# Nanobody substitutions against a four helix bundle protein

Target, a four helix bundle protein from Candidatus Jorgensenbacteria: MQNTIFKLSKYKQILNVASELLRAKEWSNNQEMFQASLERALGLVDLLLTDPKWQDNYYFLLVLREEISKVYVKKQSIADMLKVL

Starting nanobody, numbered sequentially along the chain: QVQLVESGGGVVQPGRSLRLSCAASGSNVRILMMGWYRQAPGKQRELVASIVVARGLTNYADSVKGRFTISRDNSKNTMYLQMNSLKPEDTAVYYCYAFVRLSADPDTLDFGEYWGQGTQVTVSS

Predicted starting complex, target first:
């Protein structure tokens, strides 16, 4: 059994990514914890791109990954990204 | 919470066109992704077209590429599927799908996925 997250519905999978993004927002004053939360979110998105359930909707995951990446490299704030999402 | 209502289905001859509409109702929702699926008798539901709203990125099944166009009217919260050069194999029930953000509060992340009830498209003489 490689990944138990694949047992979750697409909705619950996105909630897991969202949880890491909200954690990143909570750590706005701690750069190390902020970056770690974003790295976990990016890792989850990359993992979801390998889940067959997303074959019809993978463009959504690619857009999500790009938006999180912009926050990670400081080209967008976490607050602005959460408003778009 | 959110209701998707399809319209525009019907019976048409091969080579003709139809335009399907999907109206999304519900206060203060933000649609993240929308799409059209179809299911023919005895077959599994399949993706026809989808759009990632924030970027306008569209995706089409190979069988409809070049014939069908998905679009949105942001002012009416309505999605369309323009179906040109219809073929008998396009006969199916067409379902509208949406993945939405349910809260306007930036500190509350809540999502939903919703399906319409379906509209029949029949392509025959």
């Amino acid at each position: 059994m490689q990944n138990t997250i694949f047992k979750l519905s697409k909705y619950k999978q996105i909630l897991n990514v969202a949880s890491e993004l909200l954690r990143a927002k909570e750590w706005s004053n701690n750069q190390e914890m902020f970056q770690a939360s974003l790295e976990r979110a990016l890792g989850l998105v990359d993992l979801l791109l390998t889940d067959p359930k997303w074959q019809d909707n993978y463009y959504f995951l690619l857009v999500l990954r790009e938006e999180i990446s912009k926050v990670y490299v400081k080209k967008q704030s976490i607050a602005d990204m959460l408003k778009v999402l | 919470q959110v209701q998707l209502v399809e319209s525009g289905g019907g019976v048409v001859q091969p080579g003709r066109s139809l335009r399907l509409s999907c109206a999304a109702s519900g206060s203060n929702v933000r649609i993240l992704m929308m799409g059209w699926y179809r299911q023919a008798p005895g077959k599994q539901r399949e993706l026809v077209a989808s759009i990632v709203v924030a970027r306008g990125l569209t995706n089409y099944a190979d069988s409809v590429k070049g014939r069908f166009t998905i679009s949105r009217d942001n002012s009416k919260n309505t999605m369309y599927l323009q179906m040109n050069s219809l073929k008998p194999e396009d006969t199916a029930v067409y379902y509208c799908y949406a993945f939405v953000r349910l809260s306007a509060d930036p500190d509350t992340l809540d999502f939903g996925e919703y399906w319409g009830q379906g509209t029949q498209v029949t392509v025959s003489s």

All structures and effects on binding were computational predictions, not measurements.

Mutant 1. F111N and G112S changed the binder's CDR3, where Phe111 lay against target Tyr11, Ile14, Leu15 and Leu85, and Gly112 grazed target Tyr11. The pair was predicted to render the binder far less potent at binding the target. The mutant could not be placed reliably, possibly because a small polar asparagine could not cover that hydrophobic patch. The starting sequence remained the working design.

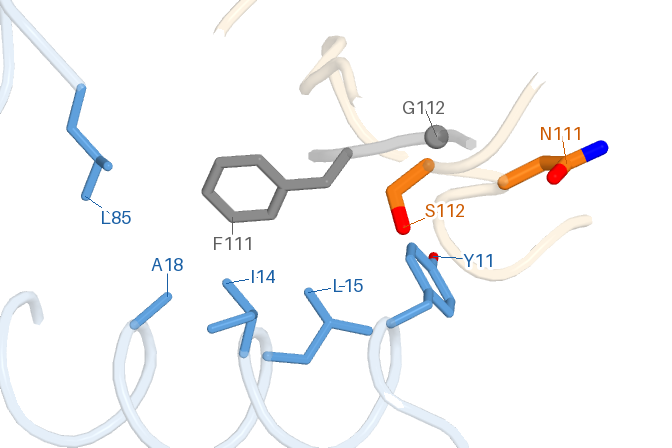
F111N and G112S on the earlier pose, with old side chains gray, new ones orange and target Tyr11, Ile14, Leu15 and Leu85 blue. Dashes in these pictures mark polar contacts in a single prediction; the discussion ignores those that don't recur across predictions.

Mutant 2. P106E and L109Y altered CDR3, where Pro106 brushed target Leu82 and Leu109 rested on target Ala18, Leu22 and Leu82. The mutant was expected to far surpass the working design in binding, and replaced it. Tyr109 kept the leucine's partners, reached target Leu85 and hydrogen-bonded to the target's Leu82 backbone, while Glu106 made no lasting contact. A broad ring with a polar tip plausibly suited this patch, although neither substitution was tested alone.

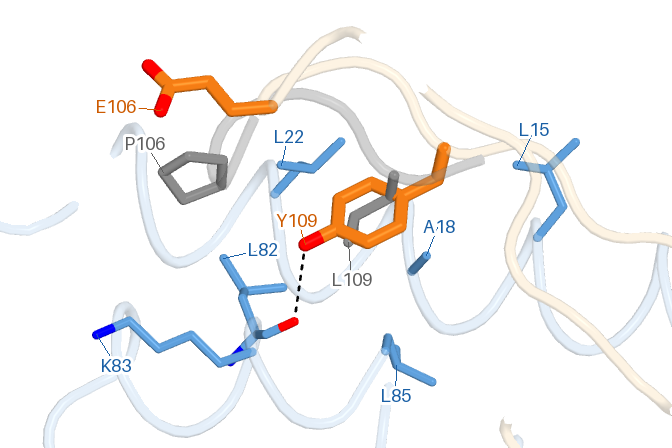
L109Y and P106E with target Ala18, Leu22, Leu82 and Leu85.

Mutant 3. R101E and Y109Q replaced CDR3's Arg101, which hydrogen-bonded to the backbone of target Leu85, and Tyr109, which covered target Ala18, Leu22, Leu82 and Leu85. Carrying both, the binder was predicted to attach far less firmly. No dependable arrangement emerged. Glutamate could not donate the arginine's bond and glutamine offered less hydrophobic surface, so either may have contributed.

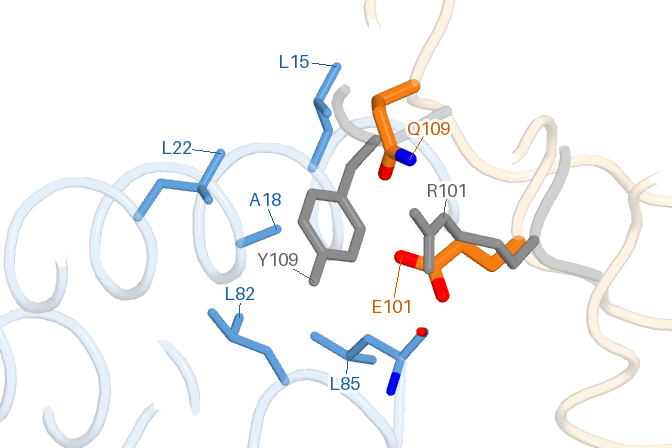
Y109Q and R101E on the earlier pose, with target Ala18, Leu22, Leu82 and Leu85.

Mutant 4. L32K changed a CDR1 leucine that sat against target Phe60 and Leu85. Judged against the working design, the mutant's modelled hold was far looser. Lys32 retained only target Leu85, and binder Arg30 lost its bonds to the target backbone at Lys83 and Leu85. A charge was probably poorly tolerated in this nonpolar spot.

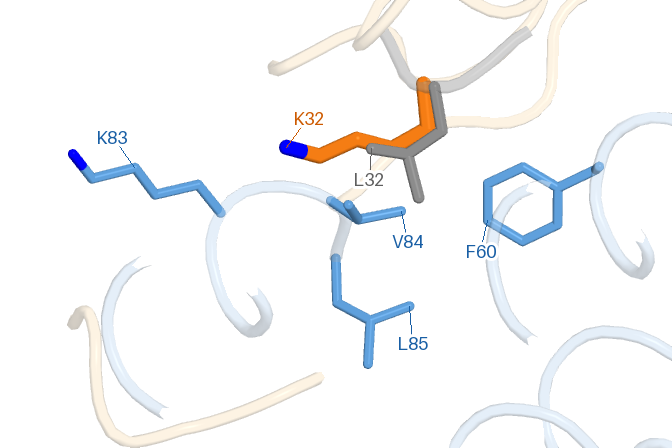
L32K with target Phe60, Lys83, Val84 and Leu85.

Mutant 5. Y97N and F99L replaced CDR3's Tyr97, hydrogen-bonded to target Lys10, and Phe99, which met target Tyr11, Ile14 and Phe60. The mutant was dropped, as it was predicted to bind worse. Asn97 had no stable partner, and Leu99 kept target Ile14 and Phe60 but lost Tyr11. The smaller side chains seemed to lack the reach of the rings.

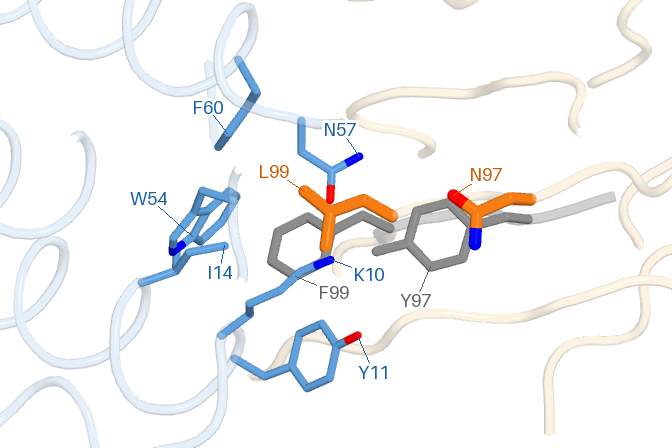
F99L and Y97N with target Lys10, Tyr11, Ile14 and Phe60.

Mutant 6. L57S changed a CDR2 leucine that leaned on target Tyr59. What it produced was tighter predicted binding, and it entered the working design. Ser57 still met target Tyr59, while binder Ala54 gained target Val84 and binder Arg55 left target Val63 and bonded to Gln76. Binder Tyr37 moved its hydrogen bond from target Asn57 to the Asp56 backbone. The smaller residue may have let the loop settle more favorably.

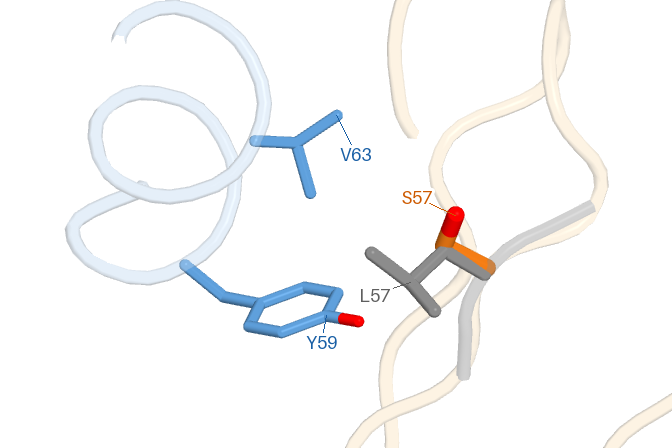
L57S with target Tyr59 and Val63, the old binder laid onto the new pose.

Mutant 7. A54G and E113Q changed CDR2's Ala54, which touched target Val84, and CDR3's Glu113, salt-bridged to target Lys10. The pair rendered the binder far less potent in predicted binding. Gly54 made no persistent contact, Gln113 hydrogen-bonded to target Tyr11 instead, and binder Trp115 lost target Asp56. Losing the methyl group, the charge pair or both could explain the result.

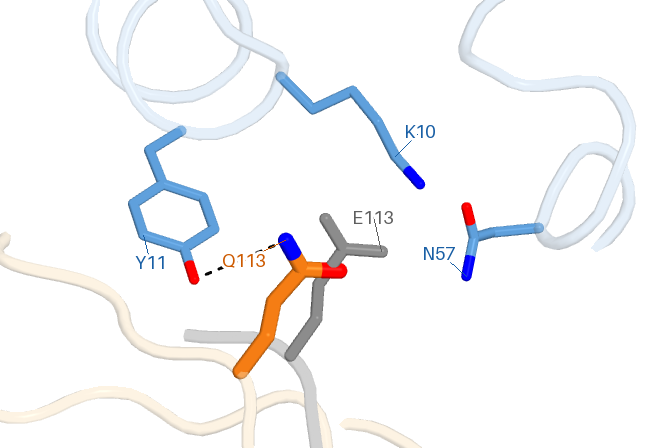
E113Q with target Lys10, Tyr11 and Asn57.

Mutant 8. F99L and Y109I replaced CDR3's Phe99, now against target Trp54 and Phe60, and Tyr109, against target Ala18, Leu22 and Leu85. The mutant was expected to fall far short of the working design in binding. Its position on the target was uncertain. Both replacements were hydrophobic, suggesting that ring size or shape mattered at one or both sites.

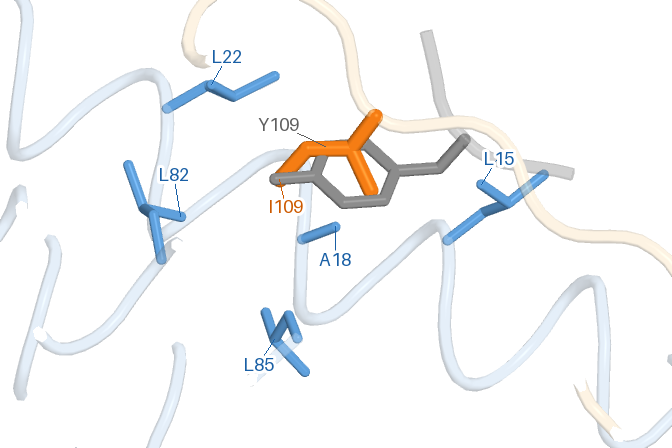
Y109I with target Ala18, Leu22, Leu82 and Leu85.

Mutant 9. R30M changed the CDR1 arginine that hydrogen-bonded to the target backbone at Lys83 and Leu85. Carrying it, the binder was predicted to attach far less firmly. No trustworthy complex was obtained. Methionine's side chain is long but uncharged and cannot donate hydrogen bonds, so the arginine's head group probably anchored the target's C-terminal end.

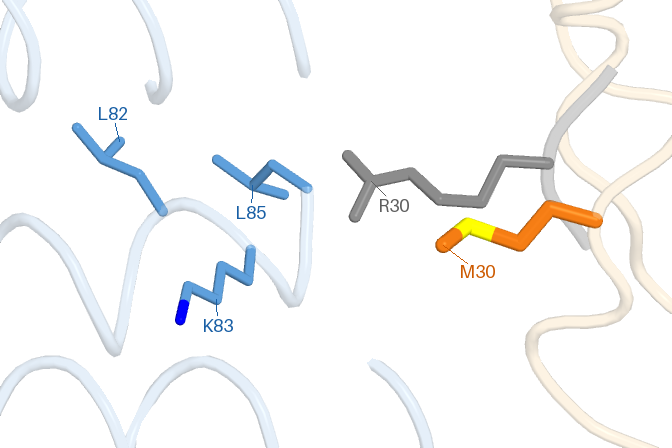
R30M with target Leu82, Lys83 and Leu85.

Mutant 10. D107E and E113L altered CDR3, where Asp107 skimmed target Leu22 and Lys25 and Glu113 paired with target Lys10. Against the working design, the computed hold was far looser. The mutant had no well-defined placement. Removing the charge at binder position 113 seemed a likelier cause than lengthening a peripheral acid, but the effects were not separated.

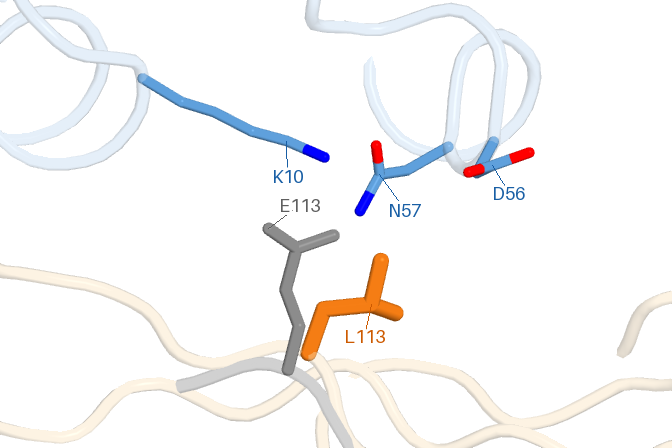
E113L on the earlier pose, with target Lys10, Asp56 and Asn57.

Mutant 11. S57G and Y109D changed CDR2's Ser57, beside target Tyr59, and CDR3's Tyr109, over target Ala18, Leu22 and Leu85. The mutant was set aside, with worse predicted binding. Gly57 only grazed target Tyr59, Asp109 shifted to target Tyr11, and binder Leu32 lost target Leu85. A carboxylate was probably ill suited to the hydrophobic patch, though glycine may also have loosened CDR2.

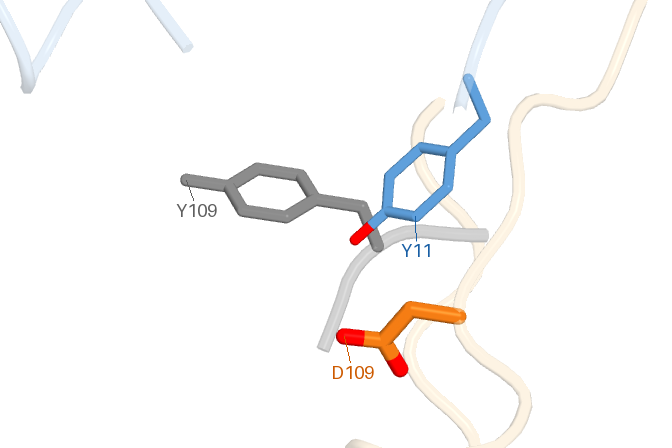
Y109D with target Tyr11, the old binder laid onto the new pose.

Mutant 12. R55N and D107N changed CDR2 and CDR3. Binder Arg55 formed salt bridges with target Glu67 and Asp80, bonded to Gln76 and the Asp80 backbone, and lay along Val84; binder Asp107 brushed target Leu22 and Lys25. What the pair produced was much weaker predicted binding. Asn55 touched only target Val63, and Asn107 had no steady partner. A short neutral amide presumably could not bridge the target's acids.

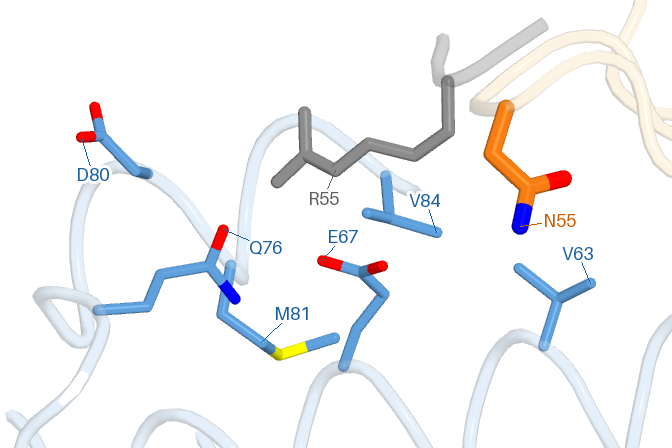
R55N with target Val63, Glu67, Gln76, Asp80 and Val84.

Mutant 13. S57W replaced the CDR2 serine next to target Tyr59. It was predicted to render the binder far less potent. Trp57 spread over target Tyr59, Leu62 and Val63, but binder Arg55 lost its packing against target Glu67 and its bond to Gln76. Binder Tyr37 returned to target Asn57, its partner when the binder had Leu57. Bulk here appeared to impose a poorer fit despite covering more surface.

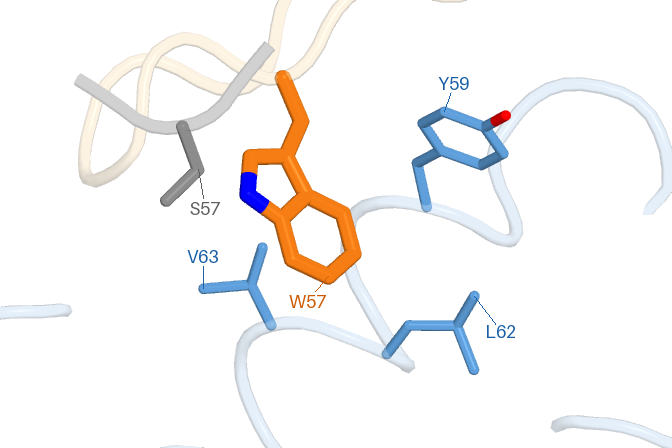
S57W with target Tyr59, Leu62 and Val63.

Mutant 14. V52E and R101K changed CDR2's Val52, nestled among target Tyr59, Phe60 and Val63, and CDR3's Arg101, bonded to the target's Leu85 backbone. Given these substitutions, binding was expected to fall far below that of the working design. New contacts could not be assigned with confidence. Burying an acid was a likely cost, and the shorter lysine may have added to it.

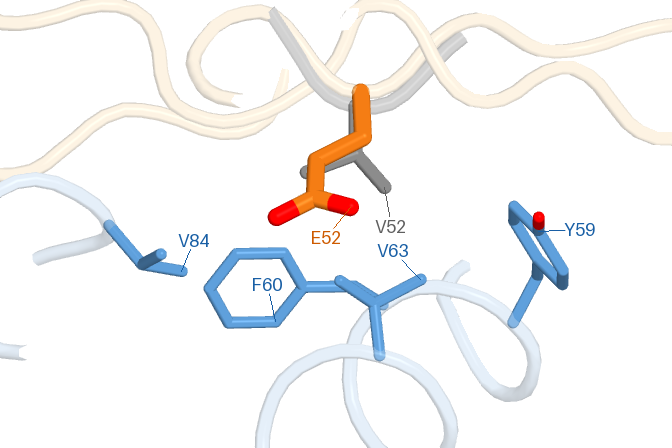
V52E on the earlier pose, with target Tyr59, Phe60, Val63 and Val84.

Mutant 15. M33Q and D107Y replaced CDR1's Met33, against target Asn57 and Phe60, and CDR3's Asp107, at the edge of target Leu22 and Lys25. Carrying both, the binder was predicted to attach more firmly, and it became the working design. Gln33 kept target Phe60 and hydrogen-bonded to target Asn57 and the Asp56 backbone, whereas Tyr107 merely brushed target Leu22. The amide's bonds offered a plausible explanation, but M33Q was never tested alone.

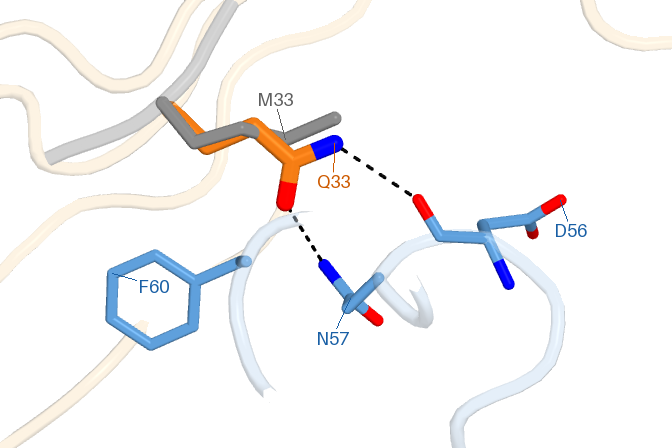
M33Q with target Asp56, Asn57 and Phe60.

Mutant 16. R101G and Y107D altered CDR3, where Arg101 bonded to the target's Leu85 backbone and Tyr107 lightly touched target Leu22. Judged against the working design, the modelled hold was looser. Gly101 made no lasting contact, Asp107 still grazed target Leu22, and binder Phe111 gained target Leu15. The missing arginine bond was the most apparent cost.

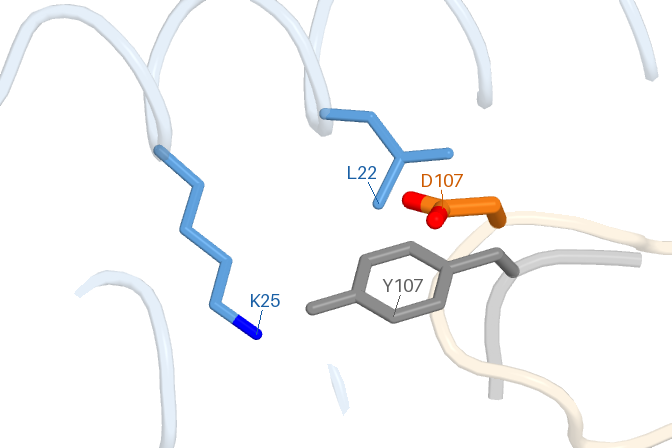
Y107D with target Leu22 and Lys25.

Mutant 17. R101G alone replaced the CDR3 arginine bonded to target Leu85, leaving binder Tyr107 in place. The mutant was dropped, with far worse predicted binding. Gly101 again had no stable partner, supporting a role for the arginine's bond, though glycine's flexibility could also have mattered. The contacts did not clearly explain why the loss was milder with binder Asp107.

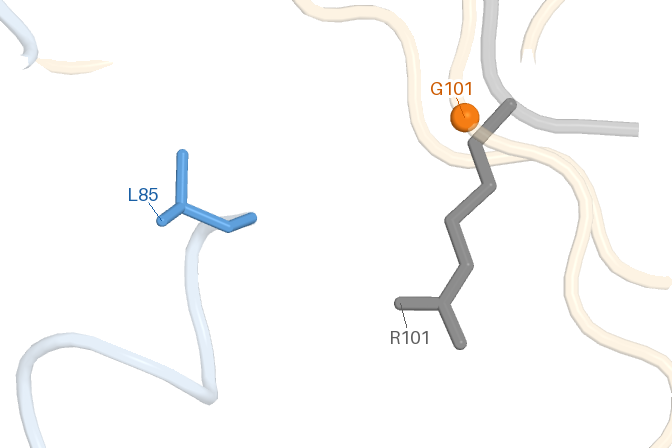
R101G with target Leu85.

Mutant 18. L32V and Y109H changed CDR1's Leu32, against target Phe60 and Leu85, and CDR3's Tyr109, against target Ala18, Leu22 and Leu85. What they produced was weaker computed binding. Val32 kept only target Phe60 and His109 only target Ala18, while binder Gln33 lost target Phe60. Both replacements were probably too short to reach target Leu85.

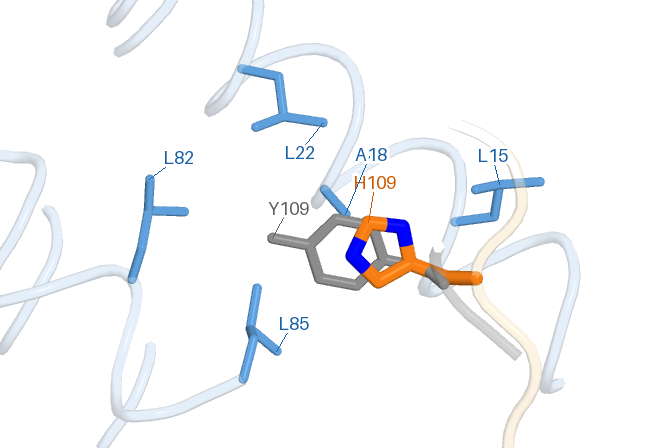
Y109H with target Ala18, Leu22, Leu82 and Leu85.

Mutant 19. V52M and E113Q replaced CDR2's Val52, among target Tyr59, Phe60 and Val63, and CDR3's Glu113, which paired with target Lys10 and hydrogen-bonded to Tyr11. The substitutions were predicted to render the binder far less potent. Met52 kept the valine's partners, but Gln113 only rested against target Tyr11, and binder Gln33 and Arg55 lost their bonds to the target backbone. The lost charge, crowding by methionine or both may have been responsible.

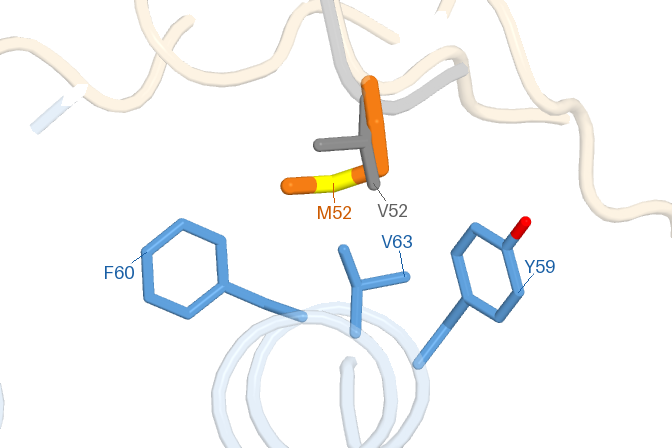
V52M with target Tyr59, Phe60 and Val63.

The best design overall was mutant 15, which carried M33Q, L57S, P106E, D107Y and L109Y. It was predicted to bind far better than the starting nanobody, with a confidently modelled interface.

Final sequence: QVQLVESGGGVVQPGRSLRLSCAASGSNVRILQMGWYRQAPGKQRELVASIVVARGSTNYADSVKGRFTISRDNSKNTMYLQMNSLKPEDTAVYYCYAFVRLSADEYTYDFGEYWGQGTQVTVSS

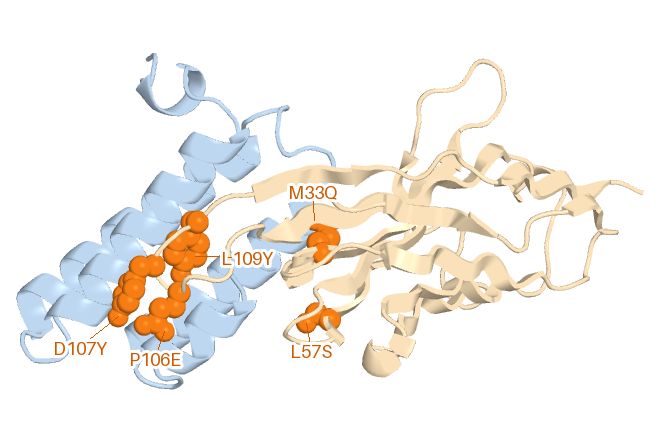
The final complex, with the target pale blue, the binder pale orange and side chains that differ from the start as orange spheres.

The predictions favored hydrophobic cover for the target's helices. Binder Tyr109 lay over target Ala18, Leu22 and Leu85, binder Phe111 over target Tyr11 and Ile14, and binder Phe99 over target Trp54 and Phe60. The binder's aliphatic Leu32 and Val52 also met target Phe60. Of these positions, only 32 was tested alone.

Around that core, the predictions favored binder arginines at 30 and 101 for the target's C-terminal backbone, each supported by a single substitution. Paired substitutions pointed to binder Arg55 for target Glu67 and Asp80, binder Glu113 for target Lys10, and binder Gln33 for the target's loop at Asp56 and Asn57. Binder position 57 did best with a small serine, while the preferences at 106 and 107 remained unclear. The predictions disfavored charges in the hydrophobic patches, smaller replacements for the core aromatic rings, loss of the charged anchors and bulk at binder position 57.